Student: Which surface of the target does the binder cover? The target is a TIGR02391 family protein from Micrococcales.

Target: MVSSASALFADNQYDSAVTEAMKSVEVRVRRLTGLELSGAALMQEVFKPKSFMLDVGVEEGRSGSDEREGFFYLFRGAMVGIRNPKAHELAQGDDPHEALEALALASLLHRRMDIAEERLT

Starting binder: SPRARREELLLFALVSAVADGMDPSDRLVRSIARALRRSPSLRRFFEREAEEVDTPRVRRFRRRVERELRR

The two are predicted to dock like this:
């Protein structure tokens, strides 16, 4: 009964689900922009303030500028700190709470991607 | 039980991420199907959540999982 938190997703499936969620974010960004970059470099190019290629913001004015800059860091940080297996090798594979938090972040990023994608059409 | 609750929460978070745009690999889909096969209560939970979050992305995900369950 002990350590059955991983029984549902045997063989470190929590890490796999989190990594896959963040890879899915990256793939979607690449698809929408056509760039041949990856990871943090992709997010840097796509979401850099003042010349973003995808607009994920919902606010206007100064608040909107701060929001877009914030998401620039979130997209980039997700690639560096969560998607890379080495960055969370010991922490996320063993802690279902961190897995839940990482999946929620991926969900947030995807929801903002819906906004950006709709603006392209 | 606390353990079962954690499994349900993780599955809920995964279904939510799929609804929002995550595209799970075939490997992850197979892992989910194996878990649902071993746990009828978790399978009922999955079916309820997927029915409640009834979007094109979730419907496609459900079909992939169901296909694996039949194998």
């Amino acid at each position: 009964m002990v350590s059955s938190a991983s029984a549902l997703f045997a063989d470190n499936q929590y890490d796999s689900a989190v990594t896959e969620a963040m890879k899915s974010v990256e793939v979607r960004v690449r698809r929408l922009t056509g760039l041949e970059l990856s990871g943090a470099a992709l997010m840097q190019e796509v979401f850099k303030p003042k010349s973003f290629m995808l607009d994920v913001g919902v606010e206007e004015g100064r608040s909107g500028s701060d929001e877009r800059e914030g998401f620039f860091y979130l997209f980039r940080g997700a690639m560096v700190g969560i998607r890379n297996p080495k960055a969370h090798e010991l922490a996320q594979g063993d802690d279902p709470h961190e897995a839940l938090e990482a999946l929620a972040l991926a969900s947030l990023l995807h929801r903002r991607m819906d906004i950006a994608e709709e603006r392209l059409t | 039980s606390p353990r079962a609750r954690r499994e349900e929460l993780l599955l809920f978070a995964l279904v939510s991420a799929v609804a929002d745009g995550m595209d799970p690999s075939d490997r992850l889909v197979r892992s989910i199907a194996r878990a649902l096969r071993r746990s009828p209560s978790l399978r009922r939970f999955f079916e309820r959540e997927a029915e409640e979050v009834d979007t094109p992305r979730v419907r496609r995900f459900r079909r992939r999982v169901e296909r694996e369950l039949r194998r």

Tutor: It covers a mostly helical face, with nonpolar target residues such as F9, Y14, L100 and L103 flanked by polar ones such as Q13, E20 and R111. The structures here are predicted, and every verdict on binding is computed from them, not measured.

Student: What happens with G21S and R57T together in the binder?

Tutor: That candidate ranks worse than the start. Loop residue G21 originally grazes the target's S24, R28 and H110, while R57, in helix 4, forms a salt bridge with target D114 but sits near the like-charged R28. No reliable pose emerges for the pair, and neither replacement can be blamed alone.

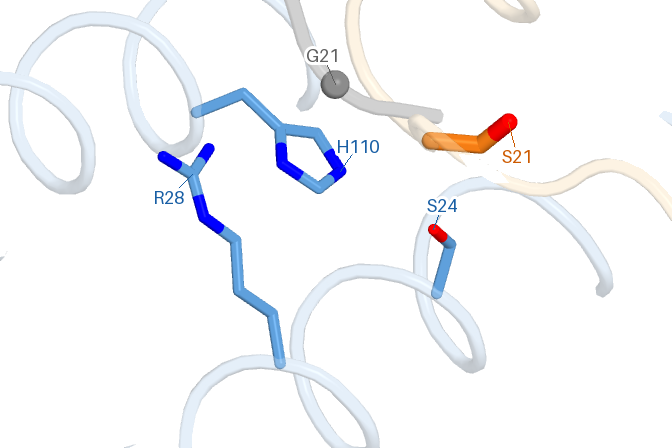
G21S laid onto the earlier pose near target S24, R28 and H110, with the old side chain gray, the new one orange and target residues blue. In every panel, a dashed line is a polar contact in that particular model; the text goes by what most predictions agree on, which may be fewer bonds.

Student: How about D20F, in helix 1?

Tutor: It is predicted to diminish binding. The aspartate hydrogen-bonds to target S107 and lies against R111. A phenyl ring offers neither that bond nor a negative charge, which may be why the binder cannot be placed confidently.

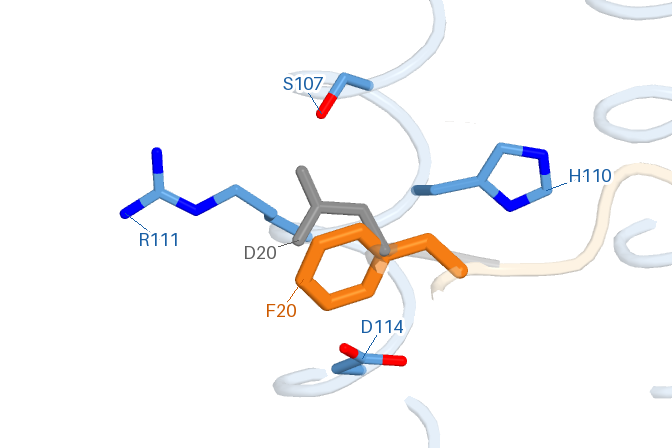
D20F beside target S107, H110, R111 and D114.

Student: And R6L with L9R, in the same helix?

Tutor: This pair ranks better and becomes the best design so far. Leucine at position 6 keeps the contact with target P96 and adds H97, while arginine at 9 rests on target L100 as the leucine did. The extra packing may help, but the credit belongs to the pair.

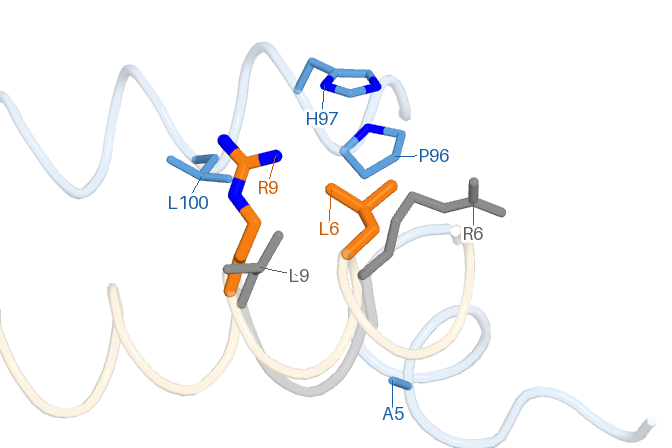
R6L and L9R with target P96, H97 and L100.

Student: What does E7M do on that background?

Tutor: It is expected to be a much weaker binder. E7, in helix 1, only brushes the target's A5, S6 and F9, yet with methionine there is no trustworthy pose. Such light contacts don't explain the loss.

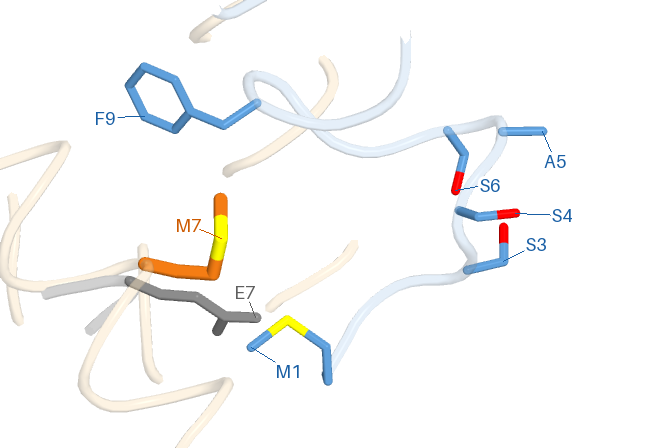
E7M near target A5, S6 and F9.

Student: What about E7L?

Tutor: Leucine also ranks far worse, again leaving the pose uncertain. Like methionine, it trades a charged, water-loving side chain for a greasy one at the edge of the interface.

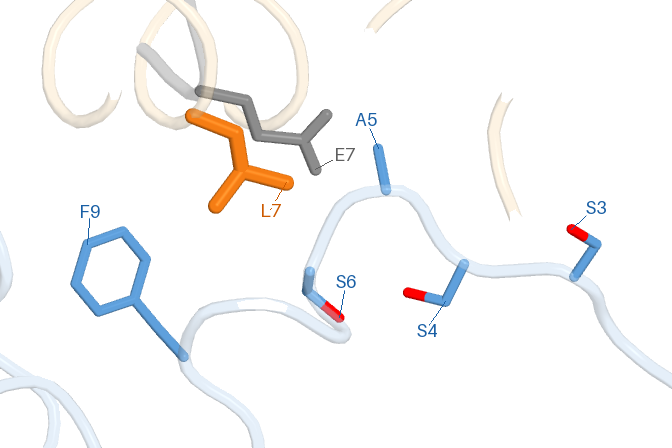
E7L alongside target S4, A5, S6 and F9.

Student: How does M22R, in the binder's loop, fare?

Tutor: It is predicted to bind far more weakly. Methionine lies against target E20 and A21, and the arginine version finds no convincing pose. Although E20 is acidic, this spot probably calls for nonpolar packing more than an opposite charge.

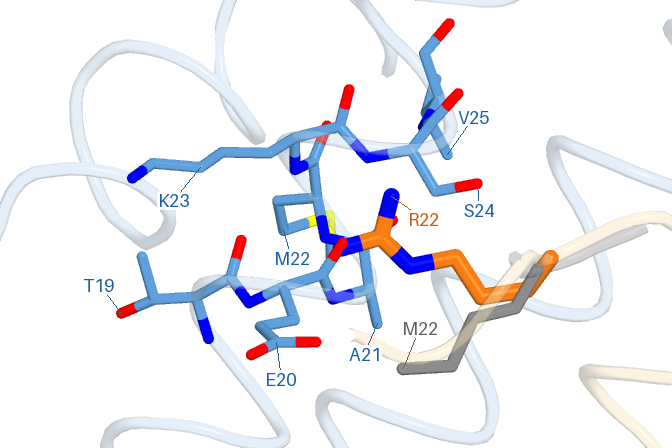
M22R laid onto the earlier pose by target E20, A21 and S24.

Student: And S31G, in helix 2?

Tutor: That is predicted to boost binding, so it is carried forward. Serine hydrogen-bonds to target Q13, whereas glycine only skims Q13 and F9. Binder A35 also loses target L8, and binder R57 loses its salt bridge with D114. Perhaps the helix settles more comfortably without the side chain, but the contacts don't account for the gain.

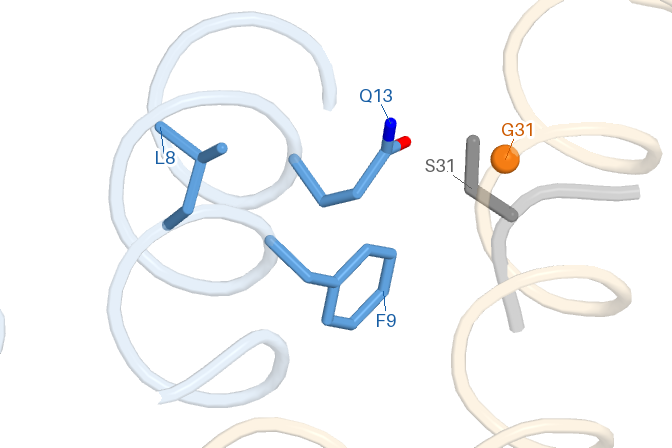
S31G facing target L8, F9 and Q13.

Student: What comes of L28M, in that same helix?

Tutor: It ranks far worse than the best design so far. Both side chains touch target A17 and E20, but the surroundings shift. Binder L10 trades target Y14 and A99 for F9, binder R3 and E7 reach the target's N-terminus, and the backbone of binder S25 loses its hydrogen bond to E20. Branched leucine may hold the binder in place better than flexible methionine.

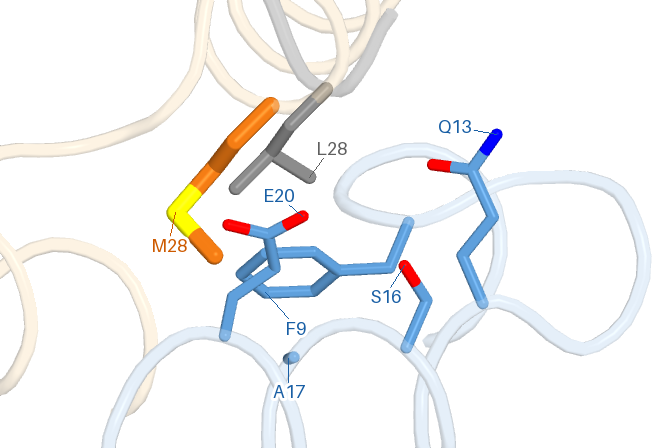
L28M with target Q13, A17 and E20.

Student: What is the result of G21H?

Tutor: A much weaker binder is expected. Where glycine hardly meets target S24 and H110, histidine presses on R28 and H110 and hydrogen-bonds to D114. Other contacts appear too, but binder A17, D20 and D23 lose backbone hydrogen bonds to target S107, R28 and S24, respectively. The loop may need a bend that glycine adopts most easily, which would also fit the earlier candidate containing G21S.

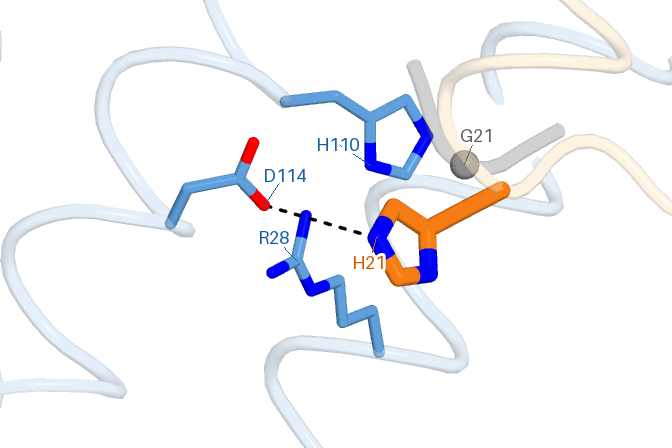
G21H near target R28, H110 and D114.

Student: And E7I?

Tutor: Isoleucine is predicted to diminish binding sharply, with no dependable pose. The glutamate now makes only glancing contact with target S6, A7 and A10. Since methionine and leucine behave alike, I infer that its charge matters or that added grease here disturbs docking.

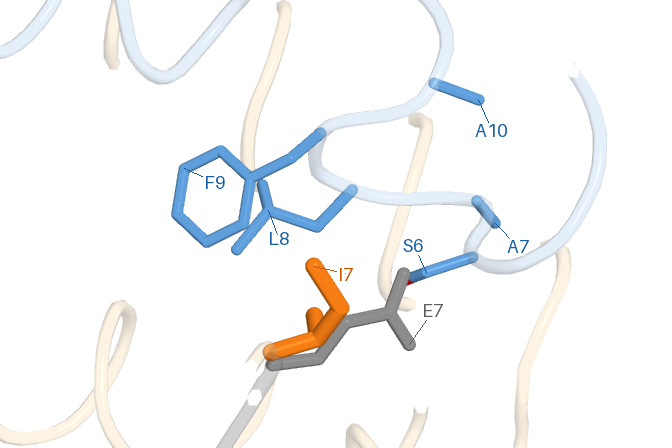
E7I beside target S6, A7 and A10.

Student: Where does M22F land?

Tutor: It ranks about the same, and methionine stays. The ring keeps target E20 and A21 but gives up A17 and S24, and binder D23 loses its backbone bond to S24. Set beside the arginine result, this suggests that nonpolar character matters more here than exact shape.

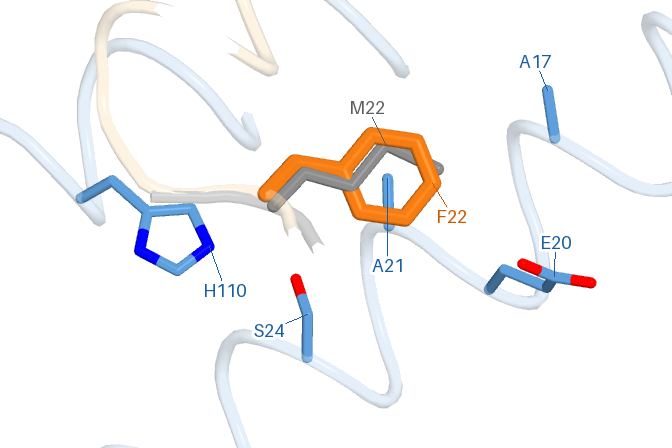
M22F with target A17, E20, A21 and S24.

Student: What about L10F, in helix 1?

Tutor: It is predicted to bind more tightly and becomes the best design so far. Leucine touches target Y14, P96, A99 and L100, while phenylalanine keeps Y14 and turns toward F9, A17 and L103. The larger ring probably fills this hydrophobic space between target helices better, even though binder D20 loses its backbone bond to R28.

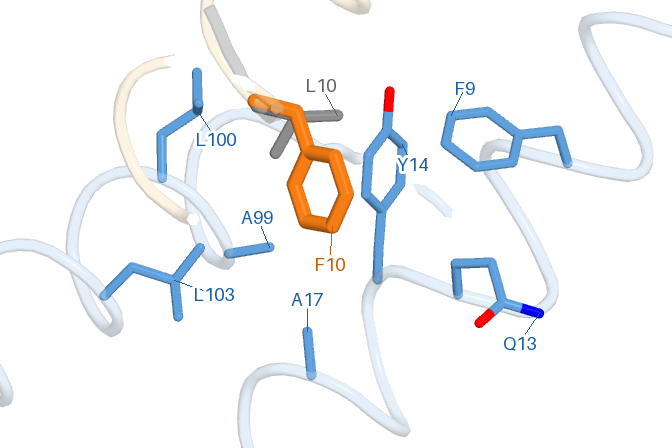
L10F among target F9, Y14, A17 and L103.

Student: With F10 in place, what does D20F do?

Tutor: It ranks far worse. Aspartate now has a salt bridge with target R111 as well as its hydrogen bond to S107. Phenylalanine still leans on R111 and makes a backbone bond to H110, but both polar side-chain interactions vanish, likely the main cost. Binder A35 also slips off target F9.

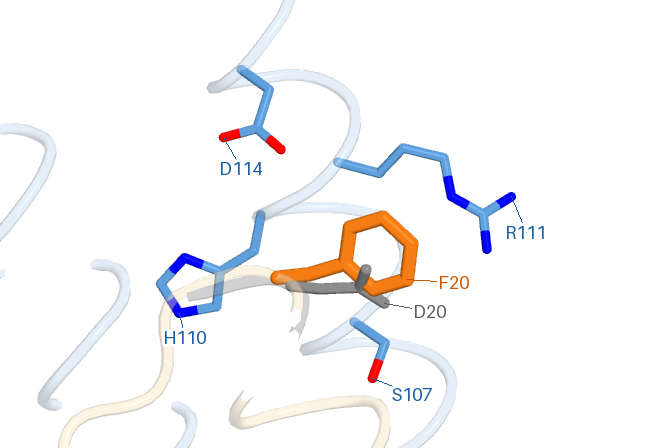
D20F by target S107, H110 and R111.

Student: And L14Y, also in helix 1?

Tutor: Tyrosine is expected to make a far weaker binder. Leucine just reaches target L103, whereas the ring packs against both L103 and A17, and binder R34 and R57 gain salt bridges with target D11 and D114. However, binder M22 loses target A17 and E20, and binder S25 loses its backbone bond to E20. The extra bulk may push the loop away.

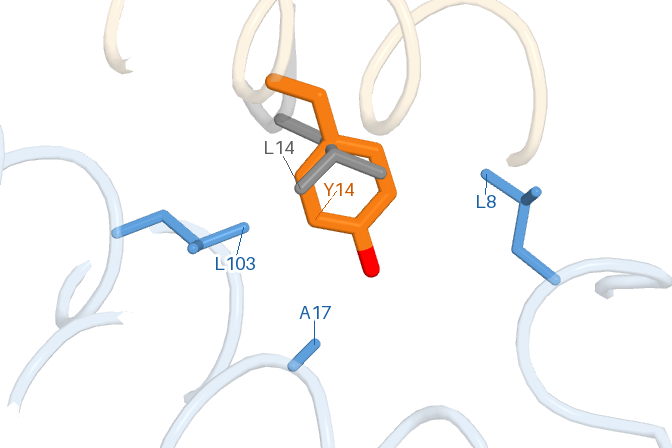
L14Y near target L8, A17 and L103.

Student: How does A35Q, in helix 2, turn out?

Tutor: It ranks better and is kept. Alanine simply rests on target F9, while the glutamine amide hydrogen-bonds to Q13 and Y14, plausibly anchoring this helix. Binder L14 and A17 also settle onto target L103, and binder M22 onto S24, although binder D23 loses its backbone bond there.

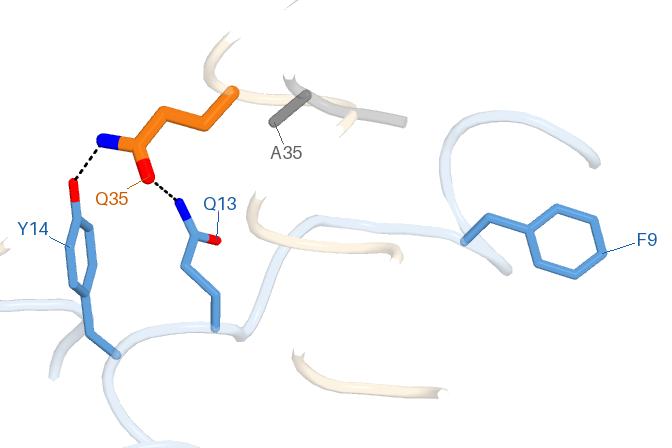
A35Q with target F9, Q13 and Y14.

Student: What about S16E together with D20F, both in helix 1?

Tutor: The pair is predicted to bind much more weakly. Binder position 16 only grazes target S107 with either side chain. F20 contacts target H110 and R111 but again forfeits the S107 hydrogen bond and the R111 salt bridge, while binder A13 loses target L100, and binder L14 and A17 lose L103. D20F alone is already costly, so the effect of S16E is unknown.

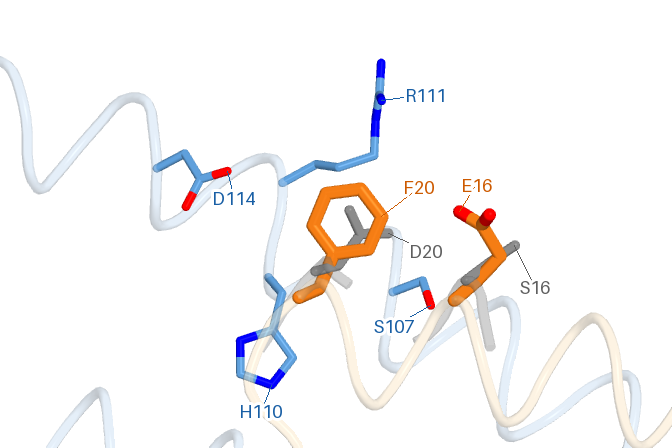
S16E and D20F near target S107, H110 and R111.

Student: Which design is the best overall?

Tutor: The one carrying R6L, L9R, L10F, S31G and A35Q. It ranks far better than the start, and its interface is predicted with confidence.

Final binder: SPRARLEERFLFALVSAVADGMDPSDRLVRGIARQLRRSPSLRRFFEREAEEVDTPRVRRFRRRVERELRR

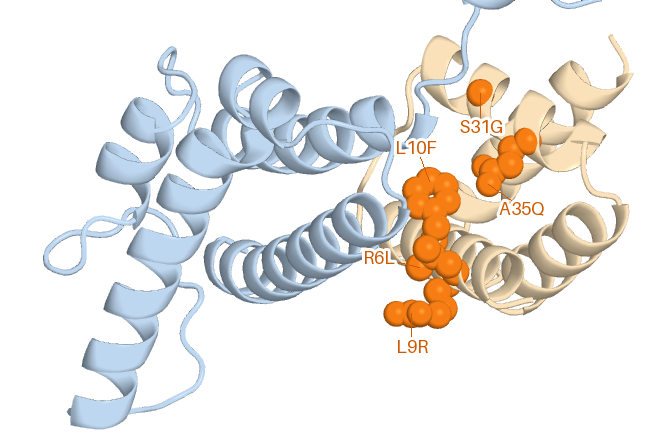
The final complex, with the target pale blue, the binder pale orange and side chains that differ from the start as orange spheres.

Student: So what does this target want from a binder?

Tutor: The predictions favor a hydrophobic center with polar anchors around it. In binder helix 1, an aromatic F10 sits among target Y14, A17, A99, L100 and L103, backed by A13, L14 and A17 against L103. L6 and R9, favored as a pair, cover target P96, H97 and L100, and the acidic D20 engages target S107 and R111.

In the binder's loop, they favor glycine at 21 and a nonpolar residue at 22, with S25 hydrogen-bonding to target E20. Helix 2 does best with leucine at 28, glycine at 31 and glutamine at 35 bonding to target Q13 and Y14, while R34 pairs with target D11.

They disfavor greasy replacements for binder E7, tyrosine at 14, phenylalanine at 20, histidine at 21, arginine at 22 and methionine at 28. Be wary of new contacts that come at the expense of the loop's hold on target E20 and S24.